The target is a bacterial formyltetrahydrofolate deformylase.

Target sequence: MCDKYSGKIINIHSFFPAIICSSNPYKRAAQRGVKLIGATCHYVTSELDEGPIIEQDVLRVSHSDSVQEMQKMGQDIEKVTLAKGLQYHLEDRVLTCNNKTVVFS

Starting minibinder sequence: MERTLDIDGLTLRIRIMPDPRDPSRRIARAEFTLRGRSILNDIPDSPGAVQFHIDVARIIVAN

Modelled complex:
């Protein structure tokens, strides 16, 4: 019962351990004092951000990281995480079943 | 807006378009074909969205 992947759309979104509701999430993350930021790479389904996860990554941050530094760190981790997930998909290393993946890295 | 770029032999097409799931929002969609696979990659539109897609393509091609 594994899903077909013709015409696959792959997305990346930021991950913050605390709930951050803002148009400027890195400013809110810095104000809230989060200790971790991260990214999730996943397939797209009809449900927003609920597709099977391919790869995730996290990075530790502190109060000594400015809003601009945290934004750059977050964007960099999003790029790397997306590239990893795309590379696994392109190399046929991702098996999807029951809205989960097994990645043969 | 629509741009087509060559990133070390990879043809990368980037479009700024309305989000199909919420037309009040805009996305930056990257499209490319590599190893016979067609990939679509969507992120929210922002001043750095085009460069984000270029950077990711560069990472993929370098591997």

All structures and effects on binding described here are computed rather than measured.

The first trial, F52Y/V56L, makes the design far less likely to bind, by the model. In the binder's helix, Phe52 rests against target Ile12, Glu78, Lys79 and Leu82, and Val56 against target Lys79, Leu82 and Ala83. With both side chains enlarged, the binder cannot be placed reliably. Crowding is plausible, but neither swap can be blamed alone. The starting design remains the parent, the best design so far, on which each trial is built.

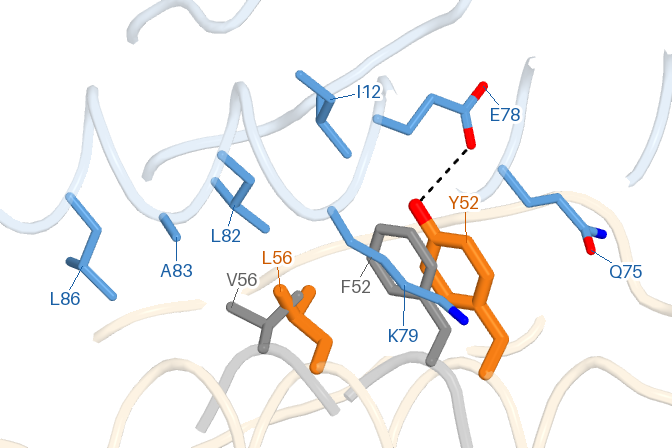
F52Y/V56L, with old side chains in gray, new ones in orange and target residues, including Ile12, Lys79 and Leu82, in blue. Here and below, any dashes link polar atoms that lie close in one sampled model; some don't hold up in repeat predictions, and the text doesn't count them.

With F52I, predicted binding is improved. Ile52 keeps target Lys79 and reaches Gln75, giving up Ile12, Glu78 and Leu82. Elsewhere, a binder loop gains contacts with target Val44 and Leu48, while binder Asp42 loses a backbone hydrogen bond to target Asn11. The smaller hydrophobic side chain may let the whole binder settle more comfortably. This design becomes the parent.

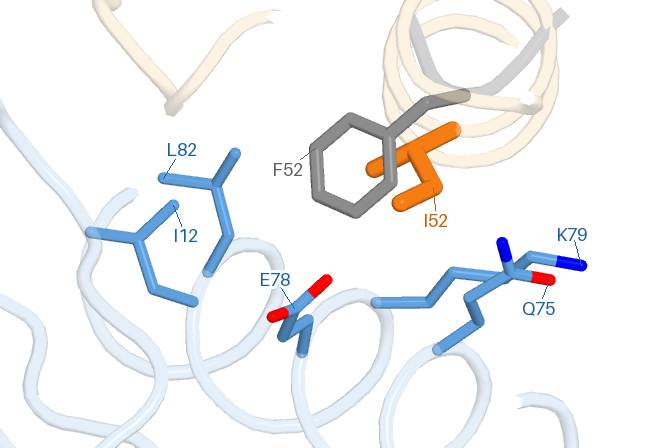
F52I beside target Ile12, Gln75, Glu78, Lys79 and Leu82.

R37Q leaves predicted binding essentially unchanged. Arg37, in the binder's fourth strand, hydrogen bonds to target His89 and Leu90 and forms a salt bridge with Asp92. Neutral glutamine gives up the bridge but still bonds to His89 and Leu90, which may be enough. The parent keeps arginine.

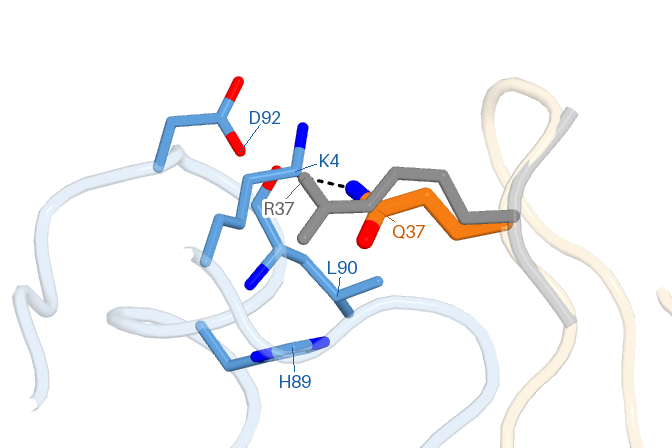
R37Q with target His89, Leu90 and Asp92.

D42E makes no clear difference to predicted binding. This fourth-strand position pairs with target Ile10 and Ile12 through backbone hydrogen bonds, which either acidic residue can supply. The longer glutamate also touches target Ile9, while binder Asp22 loses target Leu48. The swap is dropped.

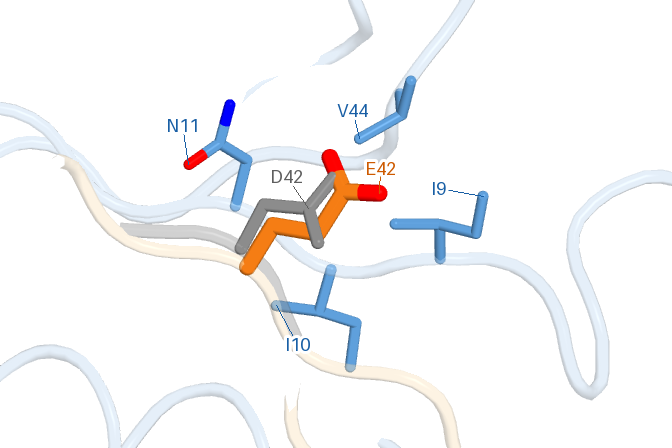
D42E near target Ile9, Ile10 and Asn11.

After L34Y, the design is about as likely to bind as the parent, by the model. Leu34, in the binder's third strand, only grazes target Leu90, whereas tyrosine lies against it. The added nonpolar contact appears to be worth little, and the parent stands.

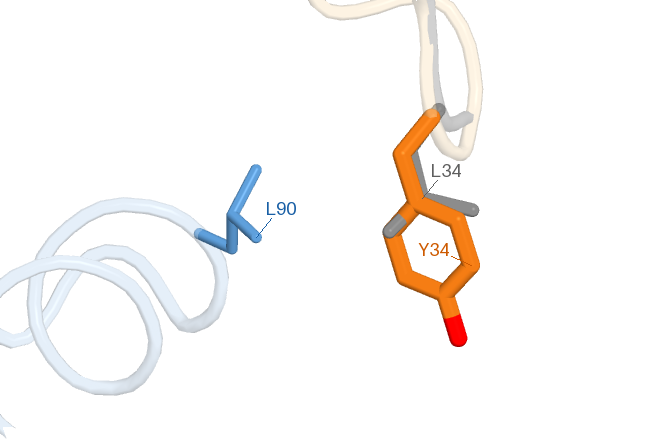
L34Y next to target Leu90.

For D42Y, predicted binding is about the same. The ring adds contact with target Ile9 and Asn11, and the backbone bonds to Ile10 and Ile12 persist. Tolerance of so different a side chain suggests that this position contributes mainly through its backbone. The binder keeps Asp42.

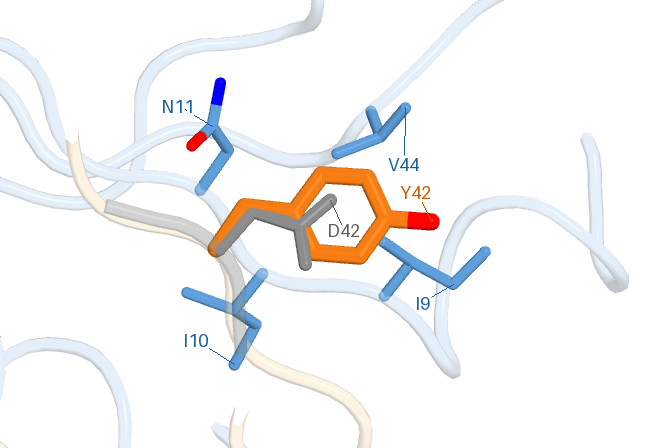
D42Y alongside target Ile9, Ile10 and Asn11.

I60Y is predicted to weaken binding greatly. Ile60, in the binder's helix, sits against target Leu86, Gln87 and Leu90. Tyrosine exchanges Leu90 for Ala83 and hydrogen bonds to the target backbone at Ala83 and Gln87, while binder Ile59 loses its own contact with Ala83. The bulky ring probably disturbs the fit between the helices by more than the new bonds repay, and it is discarded.

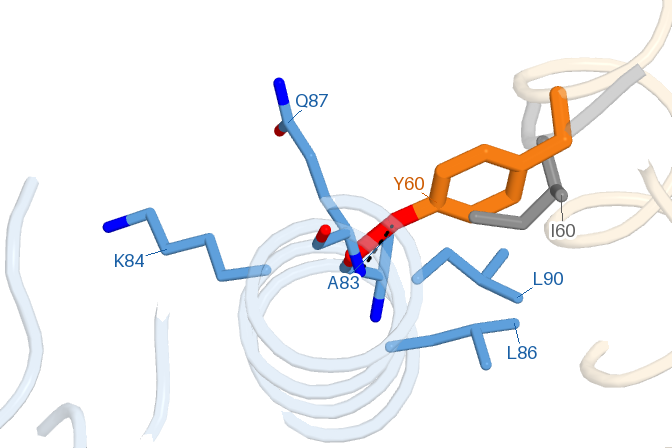
I60Y facing target Ala83, Leu86, Gln87 and Leu90.

D22Y has no appreciable effect on predicted binding. In the binder's loop, tyrosine preserves the aspartate's contact with target Leu48 and adds a hydrogen bond to its backbone, while binder Arg21 gains one to the backbone of target Thr45. Such bonds between loops may do little more than replace bonds to water. The parent is retained.

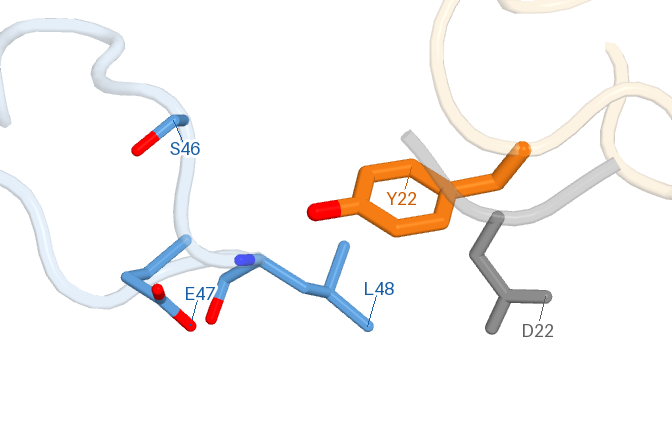
D22Y by target Ser46, Glu47 and Leu48.

With R37K/N41S, the design is more likely to bind, by the model. Both swaps lie in the binder's fourth strand. Lys37 keeps the salt bridge to target Asp92 and rests on His89 and Leu90 without arginine's hydrogen bonds. Binder Ser41, like the asparagine, only brushes target Ile10, Leu82 and Leu86. The contacts do not explain the gain, and neither swap can be credited separately. Both pass into the new parent.

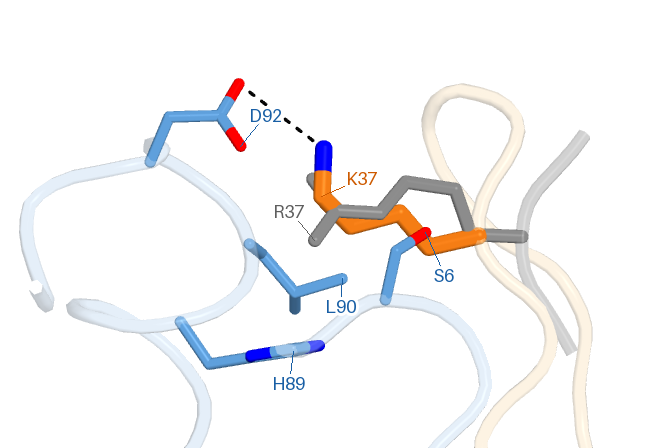
R37K among target Ser6, His89, Leu90 and Asp92.

I59L leaves predicted binding where it was. Either isomer at this position in the binder's helix touches target Ala83, so the branching of the side chain seems unimportant. Isoleucine stays.

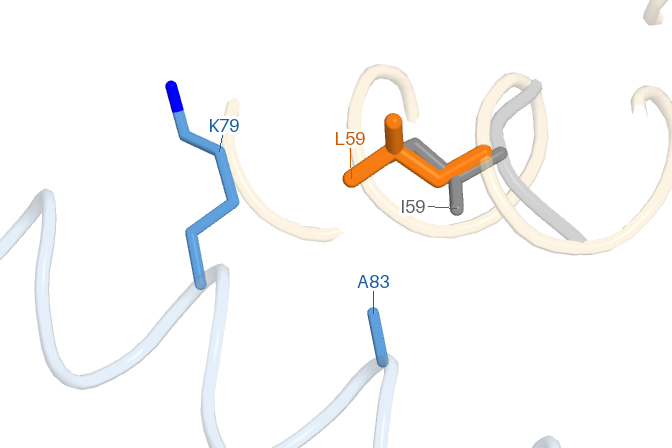
I59L opposite target Lys79 and Ala83.

With I39L, predicted binding is effectively unchanged. The fourth-strand isoleucine contacts target Leu90, whereas leucine lies among target Lys8, Ile9, Ile10, Leu86 and His89. Binder Leu40 gains backbone pairing with target Lys8, but binder Asp42 loses its pairing with target Ile12. These gains and losses may cancel, and the swap is not kept.

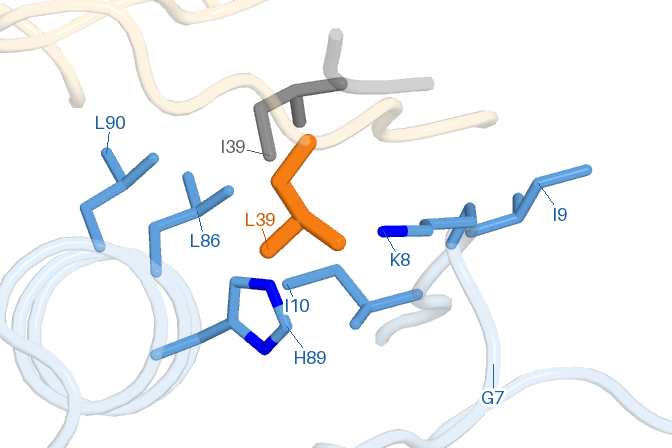
I39L amid target Lys8, Ile10, Leu86, His89 and Leu90.

D42E/I43L is predicted neither to strengthen nor to weaken binding. In the binder's fourth strand, Glu42 retains the backbone pairing, reaches target Ile9 and hydrogen bonds to Asn11. Binder Leu43 keeps the isoleucine's contact with target Ile12 and adds Leu82. Extra side-chain contact along this stretch apparently brings little, so the parent carries on.

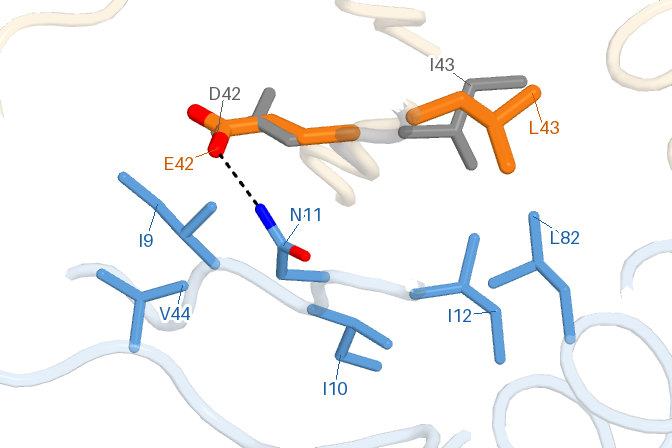
D42E/I43L with target Ile9, Asn11, Ile12 and Leu82.

R21Y/R25F yields a design no more or less likely to bind, by the model. Binder Tyr21 covers target Val44 and Leu48 as arginine does, adding a hydrogen bond to the Thr45 backbone. Binder Arg25 scarcely reaches target Cys21, and phenylalanine finds no lasting partner. Aromatic rings seem to offer this loop no advantage, and neither is adopted.

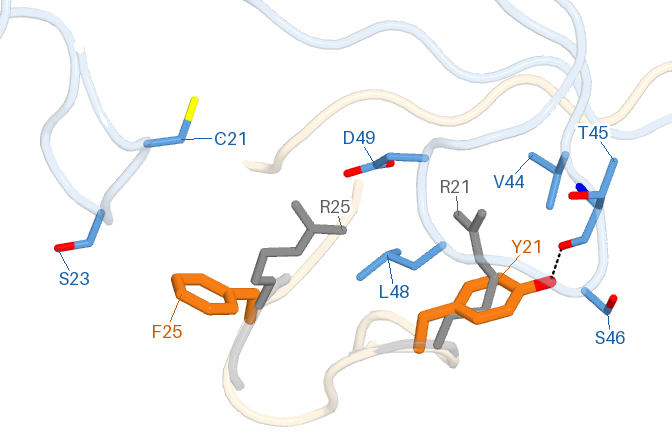
R21Y/R25F near target Cys21, Val44, Thr45 and Leu48.

L34R is predicted to strengthen binding. The leucine's contact with target Leu90 gives way to a salt bridge with Glu91. Binder Arg21 also gains hydrogen bonds to the backbone of target Thr45 and Ser46, although binder Asp42 no longer pairs with target Ile12. Since tyrosine at position 34 made no difference in an earlier parent, complementary charge is a likelier cause than size. The design with Arg34 becomes the parent.

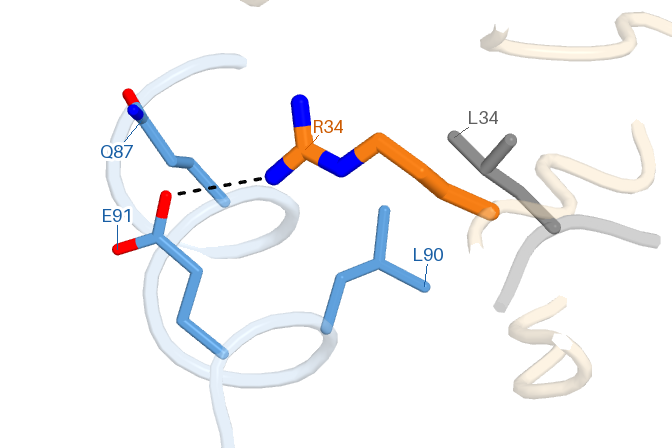
L34R beside target Gln87, Leu90 and Glu91.

With I52D/V56M, predicted binding is reduced. In the binder's helix, Asp52 still touches target Lys79 and now forms a salt bridge with it, while Met56 meets target Lys79, Leu82 and Ala83 just as valine does. However, binder Asp42 loses its backbone pairing with target Ile10, and binder Ile59 loses target Lys79. The cost could come from partly burying a charge or from accommodating a longer side chain; the trial cannot separate them. Both swaps are dropped.

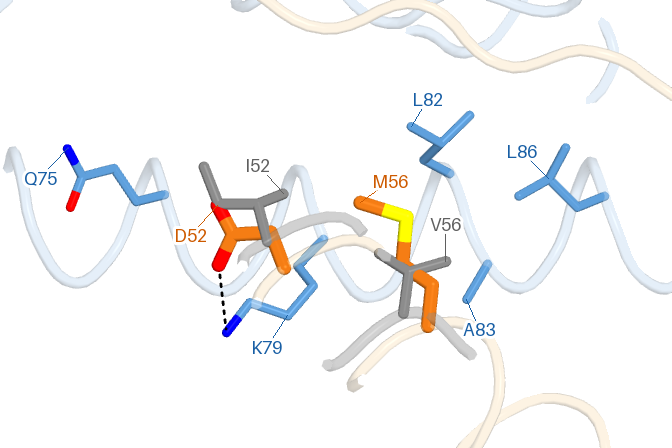
I52D/V56M facing target Gln75, Lys79, Leu82 and Ala83.

N63T does not noticeably alter predicted binding. The binder's terminal asparagine hardly meets target Gln87, whereas threonine hydrogen bonds to it. A bond at a presumably mobile chain end may be worth little, and the parent keeps Asn63.

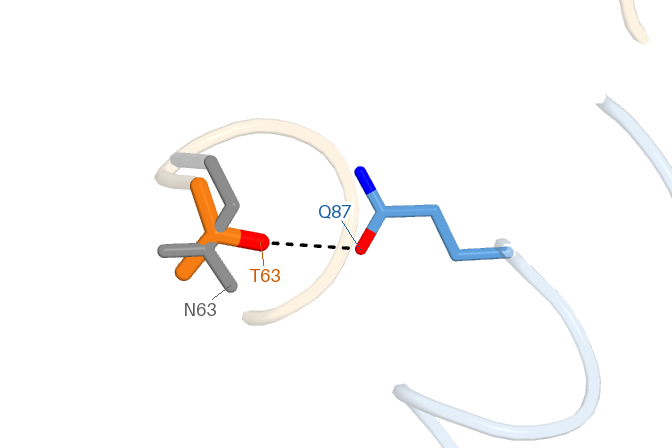
N63T next to target Gln87.

I59L, now tried on the parent carrying Arg34, again leaves predicted binding unchanged. Isoleucine and leucine both contact target Lys79, Val80 and Ala83, which supports the view that either aliphatic shape suits this surface. The swap is set aside.

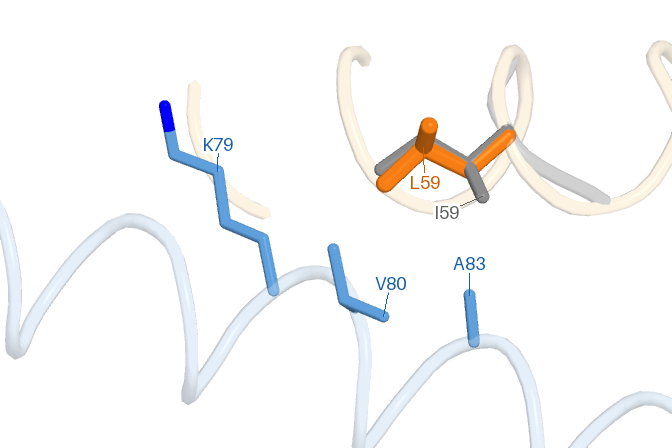
I59L with target Lys79, Val80 and Ala83.

I39D makes the design much less likely to bind, by the model. In this parent, Ile39 nestles among target Lys8, Ile10, Leu86, His89 and Leu90. Aspartate keeps only His89 and Leu90 of that group, and hydrogen bonds to target Ser6 and His89. Binder Ser38 now pairs with the backbone of target Lys4 and Ser6, while binder Lys37 loses its packing against the target. A charge seems poorly suited to this largely nonpolar site and may pull the strand into a different arrangement. Ile39 is retained.

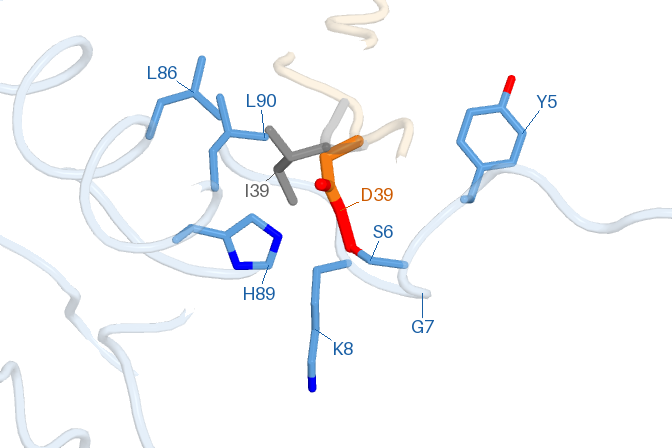
I39D among target Ser6, Lys8, Leu86, His89 and Leu90.

S41L is predicted to weaken binding. The serine touches target Leu86, and leucine extends to Ile10 and Leu82 as well. Yet the binder shifts: its Arg21 loses the bonds to target Thr45 and Ser46, and its Lys37 leaves target His89. There is probably too little room for leucine without displacing the rest of the interface, and serine stays.

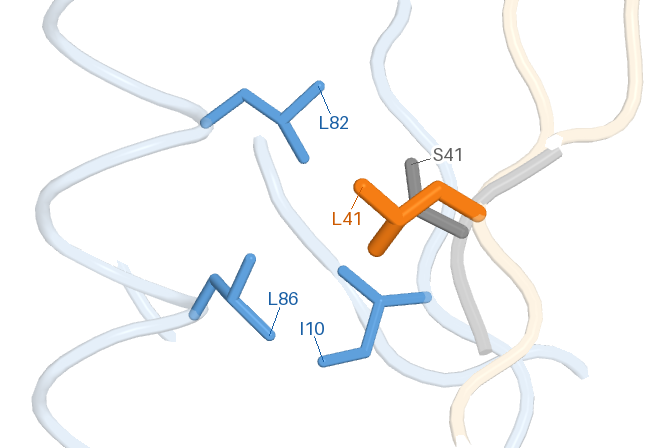
S41L against target Ile10, Leu82 and Leu86.

The best design overall carries L34R/R37K/N41S/F52I. By the model, it is far more likely to bind than the starting design, and its interface is predicted with confidence.

Final sequence: MERTLDIDGLTLRIRIMPDPRDPSRRIARAEFTRRGKSILSDIPDSPGAVQIHIDVARIIVAN

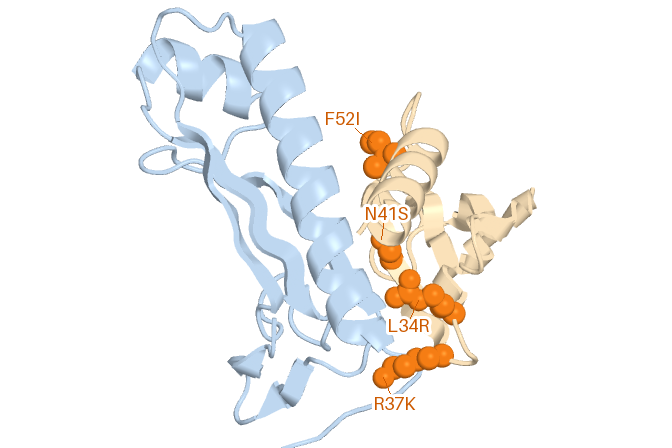
The final complex, with the target in pale blue, the binder in pale orange and the side chains changed by L34R/R37K/N41S/F52I as orange spheres.

The predictions favor a binder that pairs a strand with the target's strand and lays aliphatic side chains along the neighboring target helix. Binder Leu40 and Asp42 supply backbone bonds to target Lys8 and Ile10, and position 42 accepts acidic or aromatic side chains. Between and beside them, the model prefers a small residue such as serine at binder position 41, and isoleucine or leucine at 39. On the binder's helix, Ile52, Val56, Ile59 and Ile60 cover the target face from Lys79 to Gln87, with isoleucine preferred to phenylalanine at 52.

Around this core, the predictions favor complementary charges: binder Arg34 with target Glu91, binder Lys37 with target Asp92, and binder Asp55 with target Lys79. Binder Arg21 holds the target loop at Thr45, Ser46 and Leu48, though extra hydrogen bonds from aromatic loop residues or the chain end bring no predicted gain. The changes to avoid are aspartate at binder position 39, tyrosine at 60 and leucine at 41. Larger residues at 56 and polar ones at 52 are also suspect, although they were only tried together.